Biochemist: The target is the UPF0122 protein GX760_00130 from Erysipelothrix sp., and the binder is an antibody Fv, numbered sequentially along each chain.

Target: MLQNNTYFNNLLAWYGTLLTDKQAEIMQSYYEDDLSISEIADNNGVSRAAVHDTLKRAQDILEHYENTLKMVSKFEQRQKYYSKLMDLDIIEVSDIVKRLEEIE

Starting design: VH: QVQLLESGGGLVQPGGSLRLSCAASGFTFSRSIMSWVRQAPGKGLEWVSGIDDDGSNTYYADSVKGRFTISRDNSKNTLYLQMNSLRAEDTAVYYCARERGFRRTGSALAYWGQGTLVTVSS VL: QSVLTQPPSASGTPGQRVTISCSGSSSNIGSSHVSWYQQLPGTAPKLLIYKNSIRKSGVPDRFSGSKSGTSASLAISGLQSEDEADYYCSAVDKSSGIHVFGGGTKLTVL

Predicted starting complex, target first:
Amino acid sequence: MLQNNTYFNNLLAWYGTLLTDKQAEIMQSYYEDDLSISEIADNNGVSRAAVHDTLKRAQDILEHYENTLKMVSKFEQRQKYYSKLMDLDIIEVSDIVKRLEEIE
Amino acid sequence: QVQLLESGGGLVQPGGSLRLSCAASGFTFSRSIMSWVRQAPGKGLEWVSGIDDDGSNTYYADSVKGRFTISRDNSKNTLYLQMNSLRAEDTAVYYCARERGFRRTGSALAYWGQGTLVTVSS
Amino acid sequence: QSVLTQPPSASGTPGQRVTISCSGSSSNIGSSHVSWYQQLPGTAPKLLIYKNSIRKSGVPDRFSGSKSGTSASLAISGLQSEDEADYYCSAVDKSSGIHVFGGGTKLTVL
């Protein structure tokens, strides 16, 4: 299943360090840099089929991590609460939110 | 769809203070490395400051160290630059920029805002 | 005062090939990838080349980048009038973790 660039860019932002360097670079080239499979193949000295296979494997890995760990979805939910806490405009609360964001 | 919009520029006297903001959208701001880059009128680009995705590390050019503070609010997708003890040489267009990728590679500033003008004049 | 050294200007006529050099040190270009930025008059800079030689999406293939040792080069073949702009090289200084820029090269298309 092909997913939009925003979805996989979010997964890369959270889980990309768990990919091999090659997988991460090809995924970034495709989803963040908006390069074509042919351009990525040329830049990396590999076939278009090899690029497609790498993208598919990396997509499956990233989706597996999110389905299991749900770090992206849980973070998005926490951000809603952080925003509400910041809107209280209480210095002590805002300081605590800042510290929470440092451990995210 | 990446968008960066700077605001908060204006005219300020030497020794004064100003806070710049950069509103971000279209990407995972909380996992992105951000920078401020400035350009004095008729001059080249000068990198000013940078901040890691979680805010744990900040970096400054020697020309601004001790006077400027970079910060971020990941719940509001906003980058800040607090500028204190402003000098005439700080007059510039200030750009917000996002580094390519999801880890500190140190290579490219892939996305830039339109900039906000800061004029420091007596 | 720029850390990376570029010629202040370059010129060519339409159809020609122009190169812009960028000289640094072992702590920046020698240890890190080079990026190139194009700044058209009155606009924000935009990324042109990253990772020494990779063109950003939408950049024509007549733009190319290369790196050798502590030096980098941007080449523009088939020069066109819309290529008239300022060009900046950049790298990260590995010892300090900061970005450094060249002084910029003003390209004039004659």

How does it sit?

Structural biologist: All structures and outcomes here are computed, and none has been checked by experiment. Heavy-chain CDR-H1 lies against the target's helical N10, A13 and W14. In CDR-H3, R98, R100 and R103 form salt bridges with the target's E32, E25/D33 and D21, respectively. Light-chain Y50, K51 and S57 meet the target's D33, E25 and D34.

Biochemist: What does heavy-chain T28I/S32A do in CDR-H1?

Structural biologist: It is predicted to improve binding, and becomes the baseline. Threonine 28 hydrogen-bonds to the target's N10, whereas isoleucine rests against N10 and F75. Position 32 makes no steady contact either way. Added nonpolar contact may explain the gain, though neither substitution is tested alone.

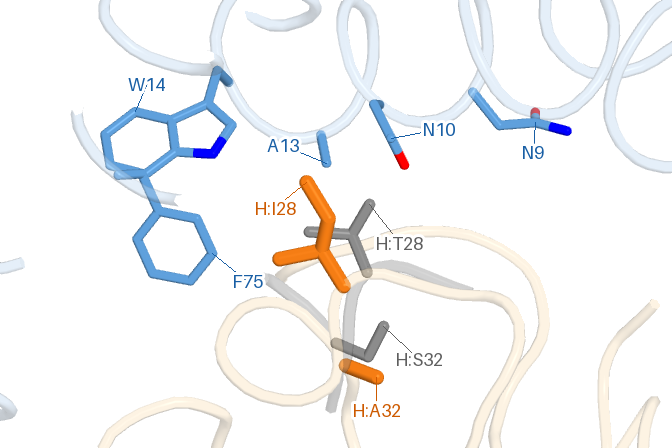
Heavy-chain T28I/S32A near the target's N10, A13, W14 and F75, with old side chains gray, new ones orange and target residues blue. Only one of the repeated predictions is pictured each time, with dashes for its possible hydrogen bonds; a bond that most other predictions lack is treated as absent in the text.

Biochemist: And heavy-chain R31K/R100S?

Structural biologist: This design is expected to be a much weaker binder, with no reliable placement. In the baseline, heavy-chain R31 lies against the target's A13 and W14, while R100 bridges E25 and D33. Lysine keeps the charge, but serine is short and neutral, making it the likelier cause.

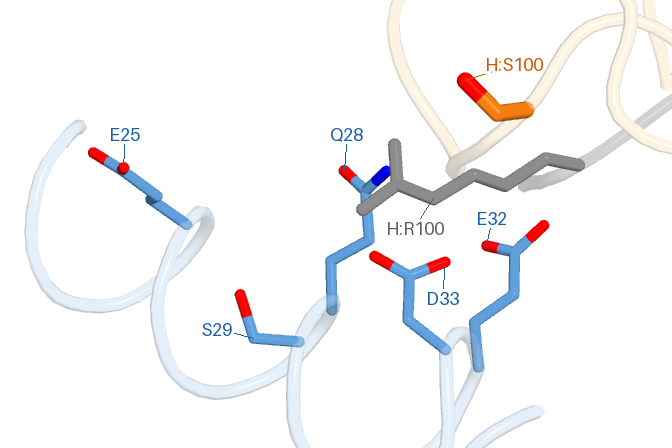
Heavy-chain R100S with the target's E25, Q28, E32 and D33.

Biochemist: What about heavy-chain D54Y/R100K?

Structural biologist: Predicted binding is greatly reduced, and the pose is uncertain. Heavy-chain D54, in CDR-H2, only grazes the target's E102. Lysine at 100 stays positive but lacks arginine's broad guanidinium group, which may be needed to span two carboxylates. The bulky tyrosine could also contribute.

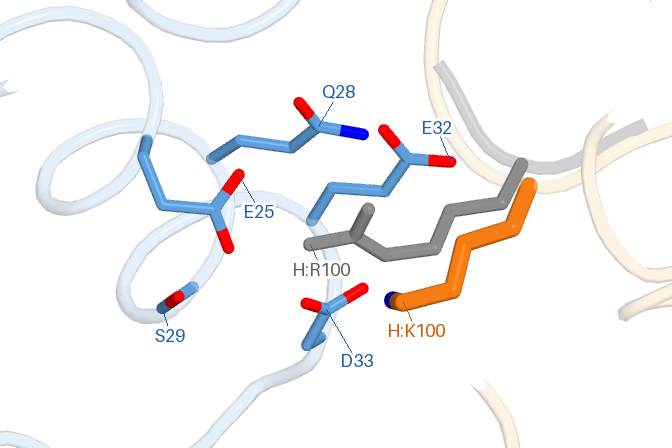
Heavy-chain R100K laid onto the earlier design's pose, near the target's E25 and D33.

Biochemist: How does heavy-chain G101K with light-chain I54N/S57K fare?

Structural biologist: It is predicted to destabilize the complex severely. The pose shifts, and heavy-chain position 101 trades its backbone hydrogen bond to the target's E32 for a glancing contact with Q28. Light-chain N54 still meets the target's N43, and K57 adds a salt bridge to D34. Perhaps CDR-H3 cannot fit a long side chain in place of glycine.

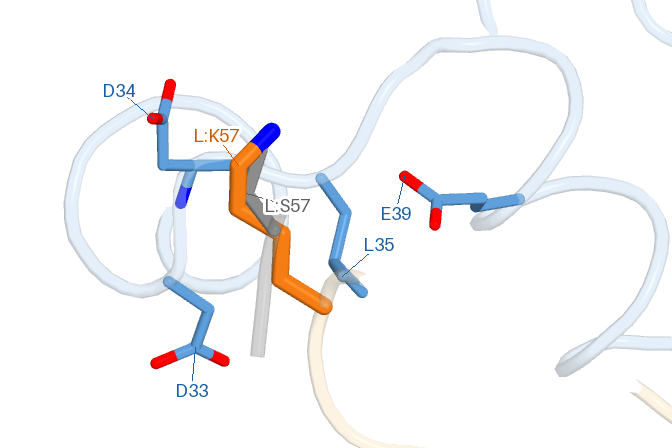
Light-chain S57K beside the target's D33, D34 and L35.

Biochemist: What happens with heavy-chain I28T/F102Y?

Structural biologist: Predicted binding is essentially unchanged, so the baseline stays. Threonine regains its hydrogen bond to the target's N10, and tyrosine lies against A13 as phenylalanine does. Both may be tolerated, or their effects may cancel.

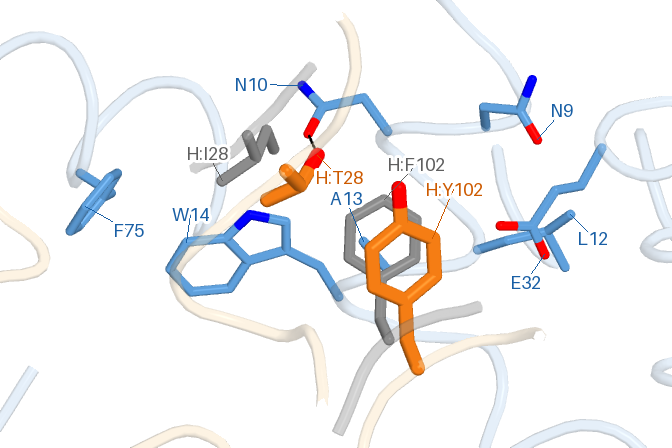
Heavy-chain I28T/F102Y with the target's N10, A13, W14 and F75.

Biochemist: And heavy-chain S30I/F102Y?

Structural biologist: This is expected to be a stronger binder, and both substitutions are carried forward. Serine 30 only brushes the target's F75, while isoleucine settles against F75 and E104. Heavy-chain I28 moves from F75 to the target's W14, and R31 gains a hydrogen bond to the E104 backbone. Tyrosine keeps the A13 contact, so the larger nonpolar side chain at 30 is the more plausible source.

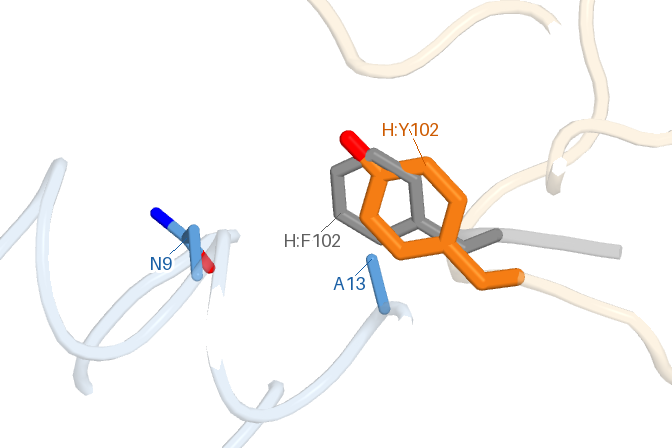
Heavy-chain F102Y near the target's N9 and A13.

Biochemist: What of heavy-chain Y102I/R104N with light-chain S57Y?

Structural biologist: Together they are predicted to impair binding sharply. Heavy-chain position 102 moves from the target's A13 to G16, and 104 loses its slight contact with T17 and D21. Light-chain Y57 still touches the target's D34 but loses serine's hydrogen bond to its backbone. Any of these could matter.

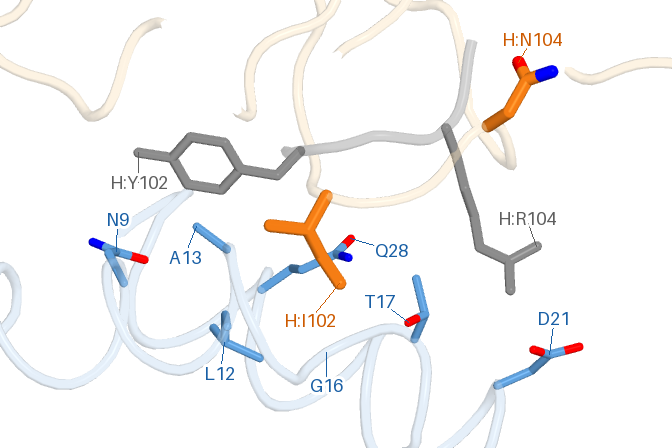
Heavy-chain Y102I/R104N with the target's A13, G16, T17 and D21.

Biochemist: How does heavy-chain R31K/R100S behave on this baseline?

Structural biologist: It is predicted to be very harmful. Heavy-chain K31 preserves arginine's contacts with the target's A13, W14 and E104, but S100 loses both salt bridges and finds no steady partner. That points to position 100.

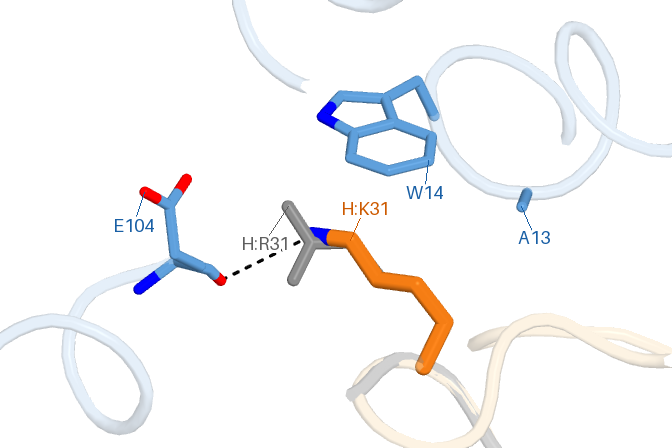
Heavy-chain R31K beside the target's A13, W14 and E104.

Biochemist: And heavy-chain R31K/A108P/A110K?

Structural biologist: This design is predicted to stabilize the complex and becomes the baseline. Heavy-chain K31 again keeps its contacts. In CDR-H3, neither alanine engages the target, but K110 forms a salt bridge with the target's D33 and hydrogen-bonds to the E32 backbone. Heavy-chain R100 also gains a hydrogen bond to the target's Q28. Extra positive charge plausibly suits this acidic patch, although P108, without target contact, might help by stiffening the loop.

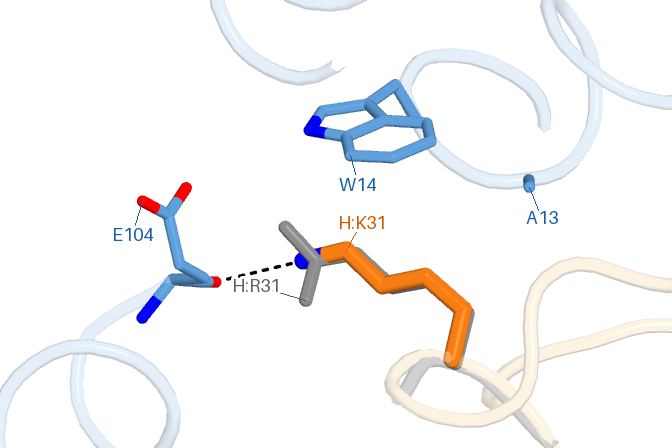
Heavy-chain R31K with the target's A13, W14 and E104.

Biochemist: What does heavy-chain R103G/T105P do in CDR-H3?

Structural biologist: The pair is predicted to be harmless but no better, and is not kept. Glycine gives up arginine's hydrogen bond to the target's W14 backbone and most contact with T17. Position 105 stays off the interface. Those arginine contacts appear dispensable.

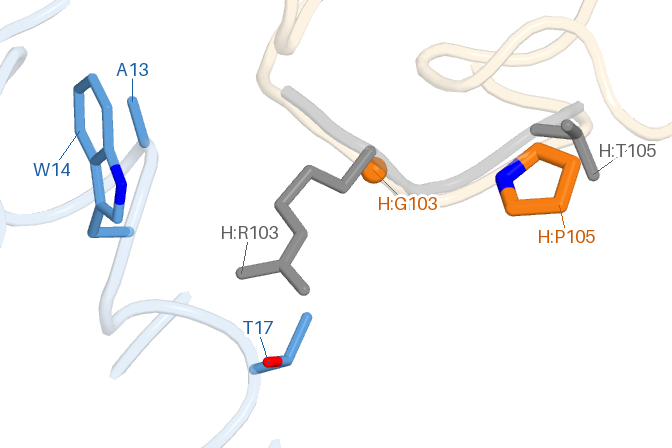
Heavy-chain R103G/T105P near the target's A13, W14 and T17.

Biochemist: What about heavy-chain D52G with light-chain K94S?

Structural biologist: Predicted binding is about the same, leaving the baseline in place. These CDR-H2 and CDR-L3 positions have no steady target contact before or after. Heavy-chain K31 loses its hydrogen bond to the target's E104, apparently at little cost.

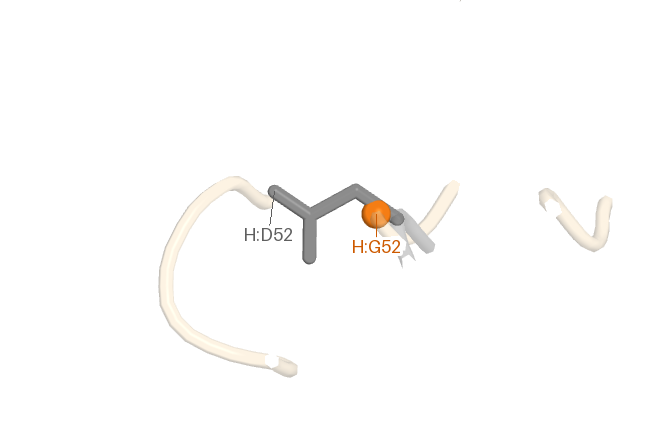
Heavy-chain D52G, with no target residue close enough to draw.

Biochemist: And heavy-chain D52G/E99K?

Structural biologist: That combination is predicted to impair binding. Heavy-chain G52 again contacts nothing on the target, and position 99 goes from no steady contact to skimming the target's E32. Heavy-chain R103 loses its contacts too. Since D52G seems tolerated in the previous design, E99K is the suspect, perhaps by disturbing CDR-H3, but the contacts give no clear explanation.

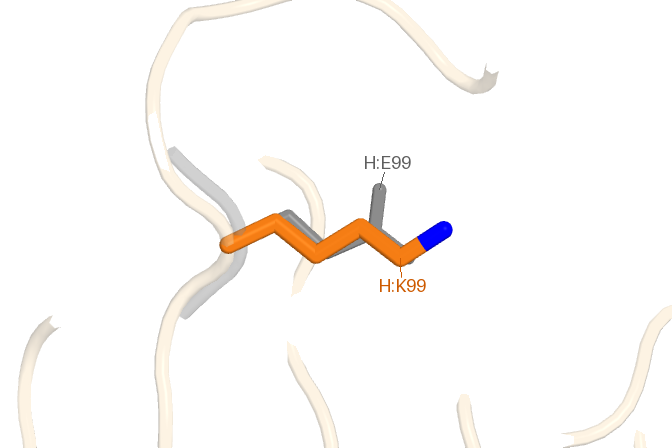
Heavy-chain E99K, with no target residue near enough to show.

Biochemist: How about heavy-chain R100L with light-chain Y50H?

Structural biologist: A far weaker binder is expected. Leucine cannot form arginine's salt bridges and only brushes the target's Q28. Histidine, in the light-chain framework, loses tyrosine's hydrogen bond to the target's D33. Heavy-chain G101 and Y111 also lose their hydrogen bonds to the target's E32, so much of the polar network goes.

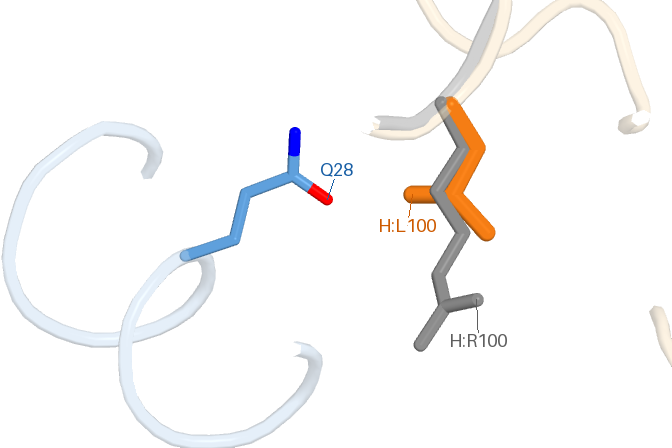
Heavy-chain R100L near the target's Q28, with the old binder laid onto the new pose.

Biochemist: What happens with heavy-chain R100K/Y102F/R104F?

Structural biologist: Predicted binding is drastically reduced, with no dependable pose. Phenylalanine at 102 is accommodated in earlier baselines, so suspicion falls on lysine at 100 and on phenylalanine at 104, which cannot keep the baseline's salt bridge to the target's D21.

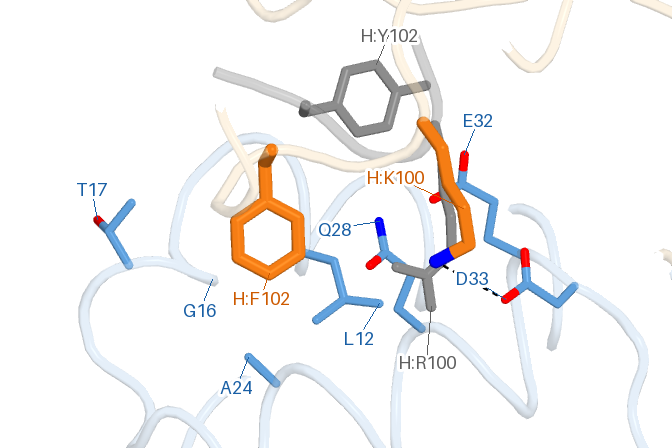
Heavy-chain R100K/Y102F with the target's T17, Q28, E32 and D33.

Biochemist: And heavy-chain R100E/Y102F/Y111F?

Structural biologist: These substitutions are predicted to destabilize the complex greatly, and its geometry is unresolved. Glutamate would probably be repelled by the target's E25 and D33, and F111 lacks the hydroxyl that tyrosine can offer E32.

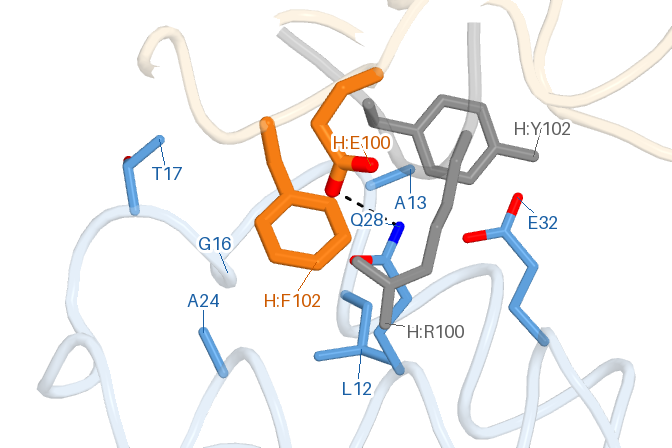
Heavy-chain Y102F/R100E near the target's A13, Q28 and E32.

Biochemist: What about heavy-chain K31I/Y102N with light-chain S57N?

Structural biologist: The set is predicted to be highly harmful, and no trustworthy pose emerges. Heavy-chain I31 cannot make lysine's side-chain hydrogen bonds, N102 removes the ring beside the target's A13, and light-chain N57 changes the contact at the target's D34. Their effects cannot be separated.

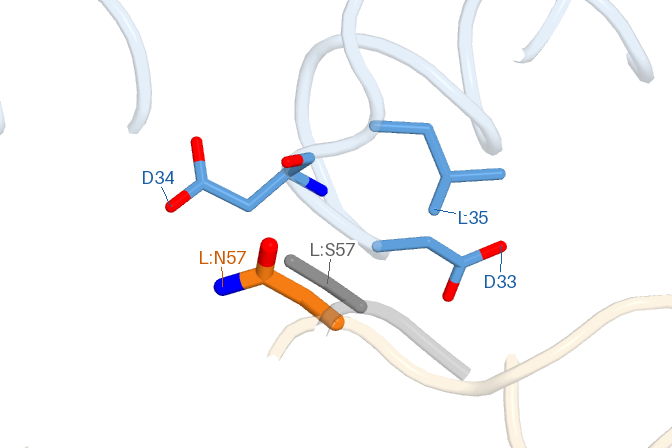
Light-chain S57N beside the target's D33, D34 and L35.

Biochemist: Which design is best overall?

Structural biologist: The one carrying heavy-chain T28I/S30I/R31K/S32A/F102Y/A108P/A110K, with the light chain unchanged. Its interface is confidently modelled, and it is expected to be a much stronger binder than the start.

Final design: VH: QVQLLESGGGLVQPGGSLRLSCAASGFIFIKAIMSWVRQAPGKGLEWVSGIDDDGSNTYYADSVKGRFTISRDNSKNTLYLQMNSLRAEDTAVYYCARERGYRRTGSPLKYWGQGTLVTVSS VL: QSVLTQPPSASGTPGQRVTISCSGSSSNIGSSHVSWYQQLPGTAPKLLIYKNSIRKSGVPDRFSGSKSGTSASLAISGLQSEDEADYYCSAVDKSSGIHVFGGGTKLTVL

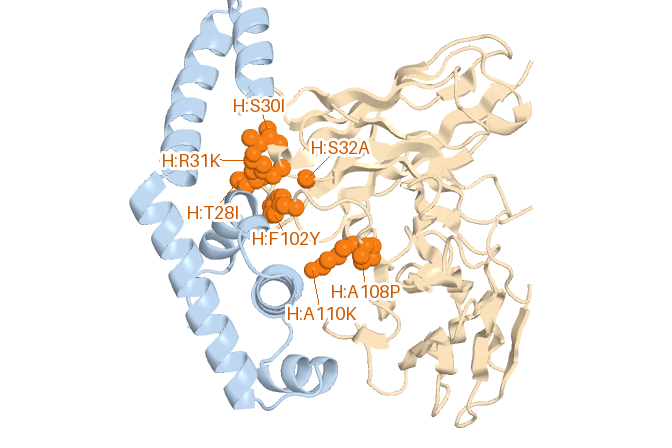
The whole final complex, with the target pale blue, the binder pale orange and side chains that differ from the start as orange spheres.

Biochemist: So what does this target want?

Structural biologist: The predictions favor positive charges and hydrogen-bond donors facing the target's E25, E32 and D33. Heavy-chain R100 appears central, supported by R98, K110 and Y111, with light-chain Y50 and K51 alongside. Around the target's A13, W14 and F75, they favor isoleucines at heavy-chain 28 and 30, a long basic side chain at 31 and an aromatic ring at 102.

They disfavor replacing heavy-chain R100, even with lysine. Designs altering heavy-chain G101, R104 or light-chain S57 also fare poorly, although these substitutions always come with others. Nor is positive charge favored everywhere: designs with lysine at heavy-chain 99 or 101 are predicted to bind more weakly.